# Design review: an antibody Fv against an Actinomadura tail assembly chaperone

The binder covered a mostly helical surface of a tail assembly chaperone from Actinomadura, where hydrophobic side chains lay among charged and polar ones. All structures and effects described here were computed at the interface of predicted complexes, and none was measured.

Target sequence: MATLSFADLKAKAEQAEKEMGLSFIAKDGKELLLRPLLHLSKTELKNALAHVSVIENDDNDFETRLEAVDQMLVVAADRKDAMRKSLADLPTDARMEIFKAWMEAAQGPEASDSTS

Starting Fv: VH: QVQLQQSDAELVKPGASVKISCKASGYNFVLSFMHWAKQKPEQGLEWIGYIFVLEGRAKYNEKFKGKATLTADKSSSTAYMQLNSLTSEDSAVYFCKRWYGDHWGQGTTLTVSS VL: DIQMTQSPASLSVSVGETVTITCRASENISKFLAWYQQKQGKSPQLLVYAAYNLADGVPSRFSGSGSGTQYSLKINSLQSEDFGSYYCQHYDFFRFTFGGGTRLEIK

Modelled complex:
């Protein structure tokens, strides 16, 4: 029977976070990590999923839905103020590009590595 | 790489139902949105809807509410689309498509014939 | 719901010509528009995203333009492999809307 340790499980979780997150060079020139959805705290995940519901709701106008995109990215960021300031200074299409890249990164490493 | 493998062509009678599958590999299926589209012969593409796999929540183009039902099986990384009360207007090629990127299934041809 | 109107529905042209296909949205879509090419019997393949950006491996003879409600795909110096169908697609966060398509045929 294999032995599990808290330290080993925690180290694996932290490594997975780095591998499945998106590294973003913020406006201040320094790196931040956009953490994967399933690696967020329970409260953060609940908040992020509430924003997904805002985005999915056709009754919300475009700007409300785009603000929800920004809020998800801020929730996921390990340097939230740096993320917020970066988003404030980017056009709509750039903010959506970050969002799409972050959501794709959470889906795993490049397929050639993950399928072999 | 990312692959989306759809089930084989179907020949069915009017009034029946059909369930088309789309098996995903090469990425985390659970954290994804899977879309479905319809294409009648020599006609354009129509978006049917998507499923957000993590929450099991589907959203539909109004045109397809009541016609299509989208589901997913997390353990097999497979998305499903069920089409009900089939008529000849449902004869088409149906594609699954990953939300992000340019990954489409190969298409499943549905023929509804008496 | 946003409607996408694509024109022309079909076009008959010769190799070497320049082609422009247009897509009009029922309201401002803020450059959230893609163009796809589809060969007979195949899945669509992405050409352009975010109105202007060529997808990887797409020849530079393709270009996208437009803003607001009016968008265009231009093909300079048409090649024989460019014949097929073309679709615009609006992506509205997680929702999609396709144009009716344009069939590009050899004259």

Numbering runs sequentially along each chain and follows no antibody scheme. Each candidate carried one replacement and was compared with the parent, the best design up to that point.

## 1. Heavy-chain R57T

R57, in CDR-H2, formed a salt bridge with target E56. The predicted verdict on R57T was an impaired binder, and it was dropped. Threonine hardly reached E56, probably lacking both the length and the positive charge that suited this carboxylate.

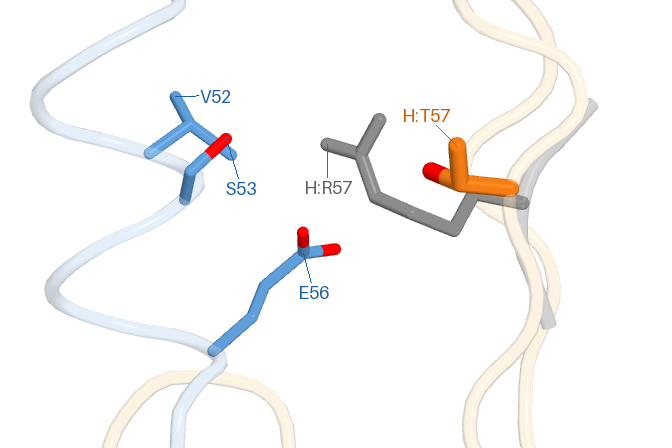
Heavy-chain R57T near target V52, S53 and E56, with the old side chain gray, the new one orange and target residues blue. Dashes in these pictures mark polar contacts in a single prediction; only those that persist from model to model count as bonds in the text.

## 2. Heavy-chain F33Y

F33, in CDR-H1, only grazed target V52, E56 and M103. Modelled in the complex, F33Y seemed no different as a binder, so the parent stayed. The tyrosine hydrogen-bonded to E56 while heavy-chain Y50 lost its own bond there, suggesting that one donor had merely displaced another.

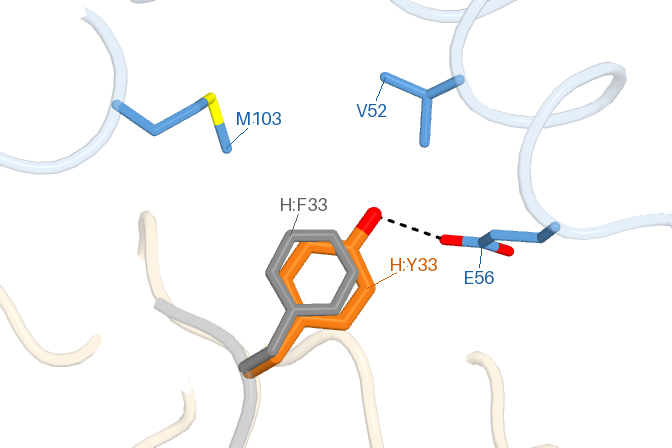
Heavy-chain F33Y beside target V52, E56 and M103.

## 3. Heavy-chain N28M

N28, in CDR-H1, lay against target Q107, and their backbones shared a hydrogen bond. N28M was predicted to make binding more potent and became the parent. Methionine kept both interactions, while heavy-chain L31 gained contact with Q107 and heavy-chain F33 with target V52. The loop may have settled more closely.

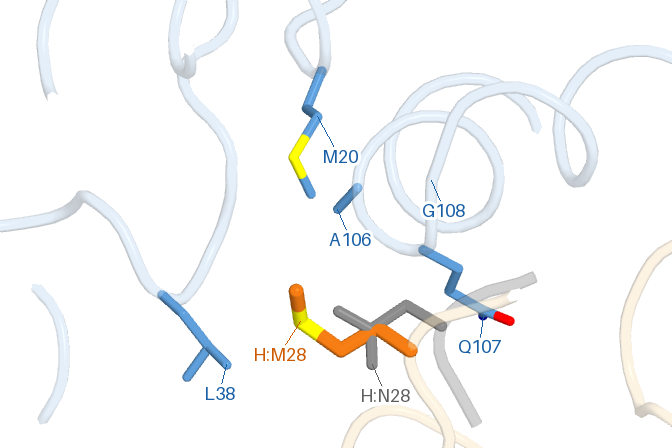
Heavy-chain N28M with target L38, A106 and Q107 among its neighbours.

## 4. Heavy-chain S32F

S32, in CDR-H1, brushed target Q107. S32F severely compromised predicted affinity and was discarded. The ring reached target M103 and Q107, but heavy-chain M28 lost its backbone hydrogen bond, and heavy-chain L31 and F33 lost their recent gains. Its bulk probably pushed the loop out of place.

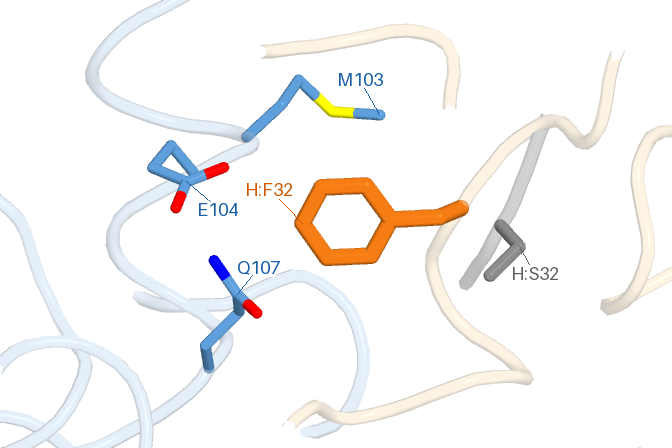
Heavy-chain S32F beside target M103, E104 and Q107.

## 5. Light-chain F32Q

F32, in CDR-L1, rested against target F62, T92, D93 and M96. The computed verdict on F32Q was an improved binder, and it was carried forward. Glutamine kept only M96 from that set but hydrogen-bonded to target K100, as light-chain Y91 now did, and light-chain S30 met target T92. An amide plausibly suited this partly charged patch better than a ring.

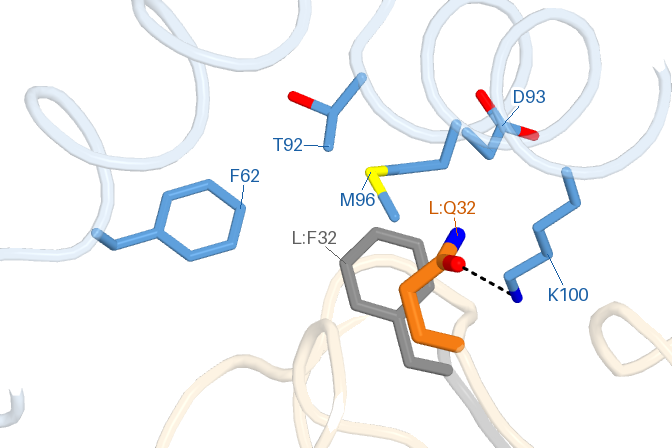
Light-chain F32Q among target F62, T92, D93, M96 and K100.

## 6. Heavy-chain L31V

L31, in CDR-H1, contacted target L37, L38 and Q107. In the model, L31V appeared to bind about as well, and the parent was retained. Valine gave up L37 and heavy-chain F33 left target V52, but heavy-chain L54 reached L38, perhaps compensating.

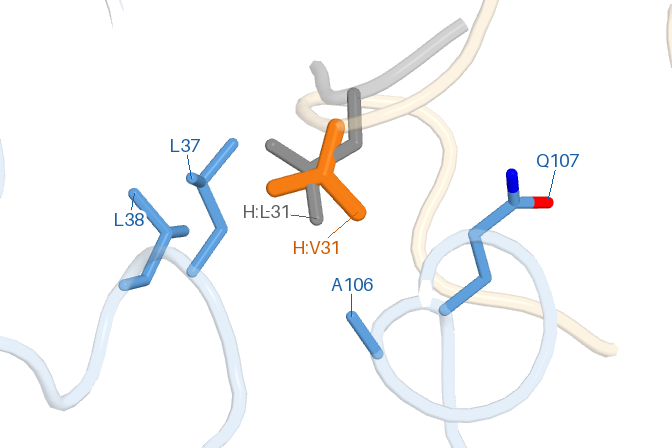
Heavy-chain L31V near target L37, L38, A106 and Q107.

## 7. Heavy-chain Y100P

Y100, in CDR-H3, lay against target E104. Y100P left predicted potency about equal and was not adopted. Proline touched target M103, E104 and Q107, and heavy-chain V2 reached target A111. These gains may have been offset as heavy-chain F33 left target V52 and light-chain K31 lost a salt bridge with target D93.

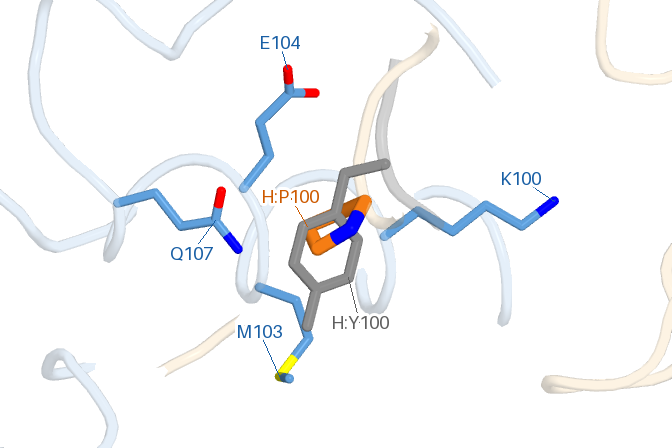
Heavy-chain Y100P beside target K100, M103, E104 and Q107.

## 8. Light-chain Y91W

Y91, in CDR-L3, leaned on target K100 and hydrogen-bonded to it. Y91W spared predicted affinity without improving it, so tyrosine stayed. Tryptophan kept the contact but not the bond, suggesting that an aromatic face against the lysine was sufficient.

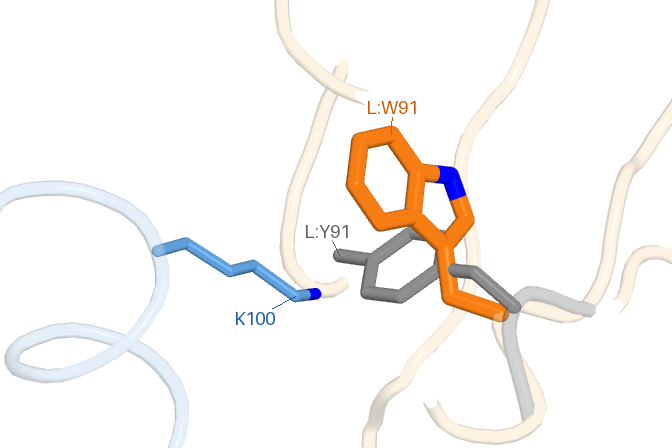
Light-chain Y91W next to target K100.

## 9. Heavy-chain Y50R

Y50, in CDR-H2, touched target E56 and hydrogen-bonded to it. The predicted verdict on Y50R was a badly impaired binder, and it was rejected. The arginine could not be placed reliably, so contacts offered no explanation. A charge opposite to that of E56 was apparently not enough.

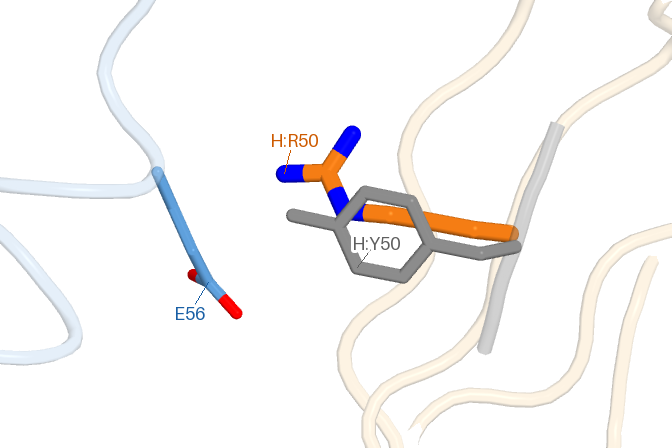
Heavy-chain Y50R near target E56.

## 10. Heavy-chain S32Y

S32 still made only glancing contact with target Q107. The modelled S32Y variant seemed a far weaker binder and was set aside. Tyrosine hydrogen-bonded to the backbone of target E104 and Q107, yet heavy-chain M28 lost side-chain packing with Q107 and heavy-chain F33 left target V52. As with phenylalanine, crowding probably outweighed the new contacts.

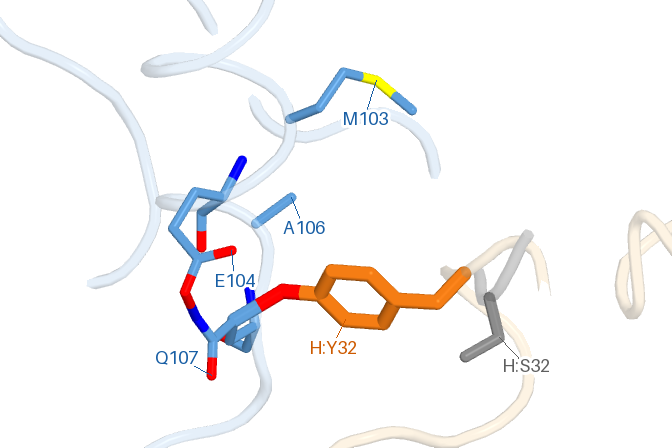
Heavy-chain S32Y among target M103, E104, A106 and Q107.

## 11. Heavy-chain G101A

G101, in CDR-H3, had no consistent contact with the target. G101A raised predicted potency and became the parent. The methyl group met target E104, which heavy-chain Y100 relinquished. Light-chain F94 gained target V52, while light-chain Y91 lost its hydrogen bond to target K100. Alanine may have filled a small gap and stiffened the loop.

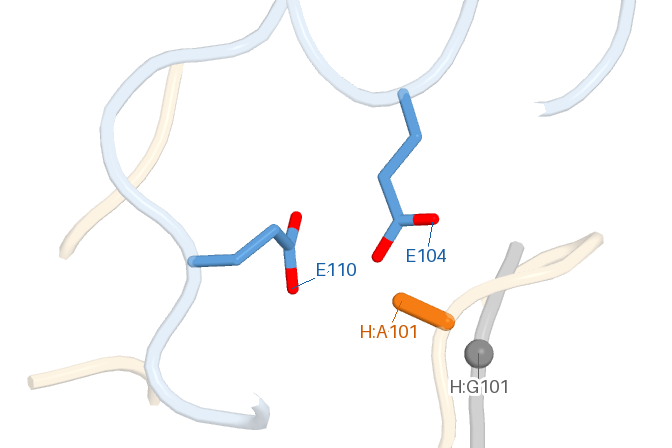
Heavy-chain G101A near target E104 and E110.

## 12. Light-chain D92N

D92, in CDR-L3, formed a salt bridge with target R65. D92N sharply reduced predicted affinity and was dropped. Asparagine scarcely touched R65, and light-chain Q32 lost its hydrogen bond to target K100. Because the two side chains are similar in shape, the missing charge was the likely cause.

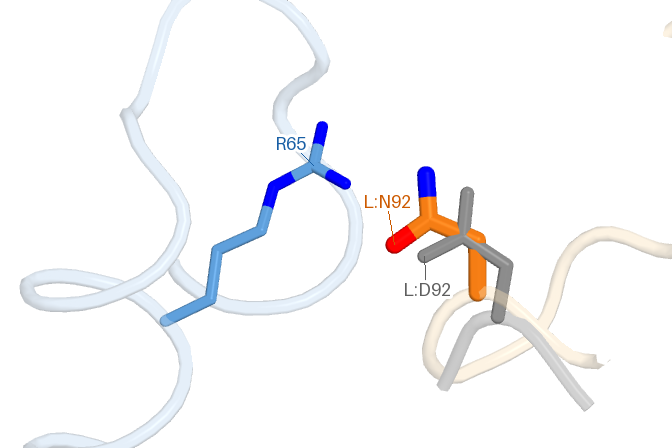
Light-chain D92N next to target R65.

## 13. Heavy-chain R98Q

R98, in CDR-H3, hydrogen-bonded to target Q107. The computed verdict on R98Q was an impaired binder, so arginine stayed. Glutamine preserved the bond, leaving the decline unexplained by contacts. Positive charge may have mattered near acidic target residues such as E104, with which R98 had paired in the starting design.

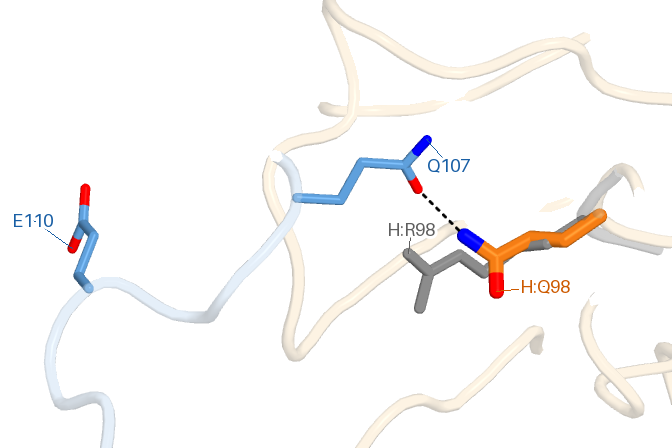
Heavy-chain R98Q near target Q107 and E110.

## 14. Heavy-chain Y50F

Y50 held target E56 through its ring and hydroxyl. Modelled with the target, Y50F seemed a much weaker binder and was rejected. The ring still met E56, but the hydrogen bond vanished, as did the salt bridge between light-chain D92 and target R65. Together with Y50R, this suggested a need for a precisely placed donor.

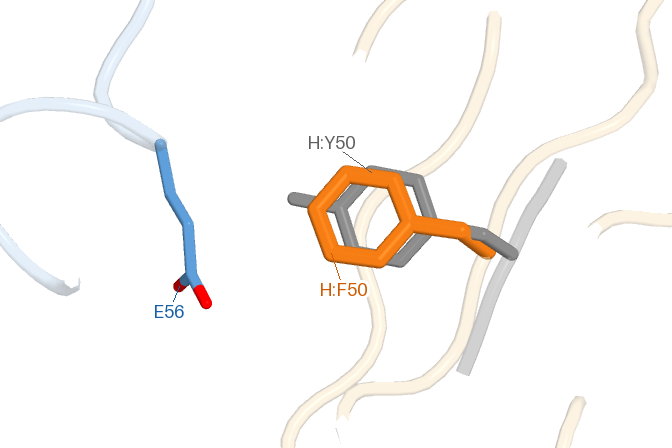
Heavy-chain Y50F next to target E56.

## 15. Heavy-chain Y100R

In this parent, Y100 rested against target K100. Y100R was predicted to make binding far less potent and was discarded. No dependable placement emerged for the arginine. Repulsion from K100 was a possible cause, consistent with the earlier tolerance of uncharged proline, but contacts could not confirm it.

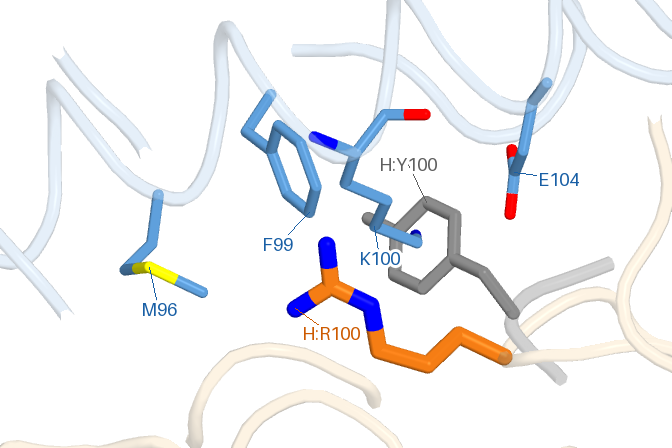
Heavy-chain Y100R with target M96, F99, K100 and E104.

## 16. Heavy-chain L31A

L31 now touched target L37, L38, A106 and Q107. L31A left predicted affinity essentially intact, and the parent stood. Alanine kept only L38, and heavy-chain F33 and light-chain F94 left target V52. Heavy-chain V30 and L54 both reached L38, so neighbours again seemed to cover for a smaller residue.

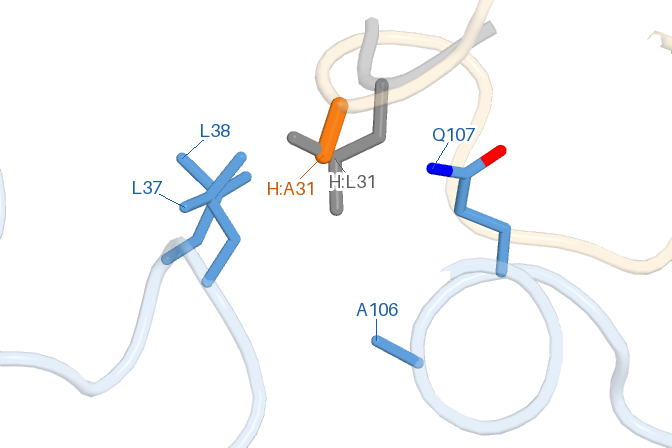
Heavy-chain L31A near target L37, L38, A106 and Q107.

## 17. Heavy-chain S32P

S32 remained at the fringe of target Q107. The predicted verdict on S32P was an impaired binder, and serine was kept. Proline met Q107 and heavy-chain L54 gained target L38, but heavy-chain Y27 lost Q107, and heavy-chain F33 and light-chain F94 lost target V52. Like the aromatics, proline probably disturbed the seating of CDR-H1, though at lower cost.

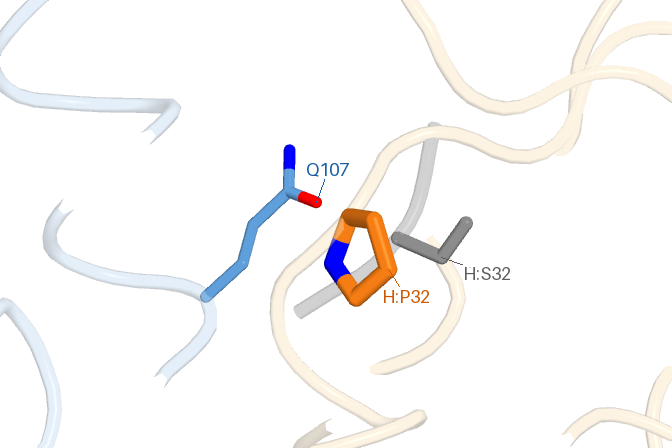
Heavy-chain S32P next to target Q107.

## The resulting design and what the target favored

The best design combined heavy-chain N28M/G101A with light-chain F32Q. It was predicted to bind far better than the starting Fv, and its interface was modelled with confidence.

Final Fv: VH: QVQLQQSDAELVKPGASVKISCKASGYMFVLSFMHWAKQKPEQGLEWIGYIFVLEGRAKYNEKFKGKATLTADKSSSTAYMQLNSLTSEDSAVYFCKRWYADHWGQGTTLTVSS VL: DIQMTQSPASLSVSVGETVTITCRASENISKQLAWYQQKQGKSPQLLVYAAYNLADGVPSRFSGSGSGTQYSLKINSLQSEDFGSYYCQHYDFFRFTFGGGTRLEIK

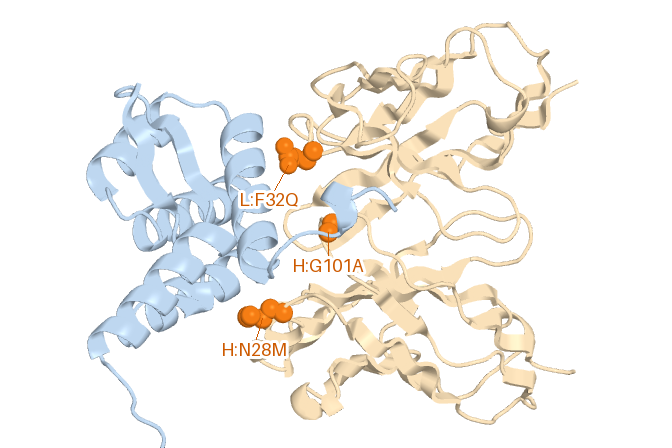
The whole final complex, with the target pale blue, the binder pale orange and side chains that differ from the start as orange spheres.

The predictions favored specific polar partners: tyrosine at heavy-chain 50 and arginine at heavy-chain 57 for target E56, aspartate at light-chain 92 for target R65, and arginine at heavy-chain 98 near target Q107. Around target K100, they favored glutamine at light-chain 32 and accepted tyrosine or tryptophan at light-chain 91.

Aromatic residues covered the hydrophobic surface. Light-chain F93 and F94 lay across target I55, F62, L66, V69, M96 and F99, heavy-chain W99 met target F99 and M103, and heavy-chain F52 met target L49 and V52. None was varied, so their importance was inferred from contacts alone.

Near target Q107 and E104, the models preferred methionine at heavy-chain 28 with its backbone hydrogen bond intact, serine at heavy-chain 32 and alanine at heavy-chain 101. Heavy-chain 31 tolerated smaller nonpolar residues. The predictions argued against aromatics or proline at heavy-chain 32, arginine at heavy-chain 50 or 100, and removing a partner of target E56 or R65 without supplying another.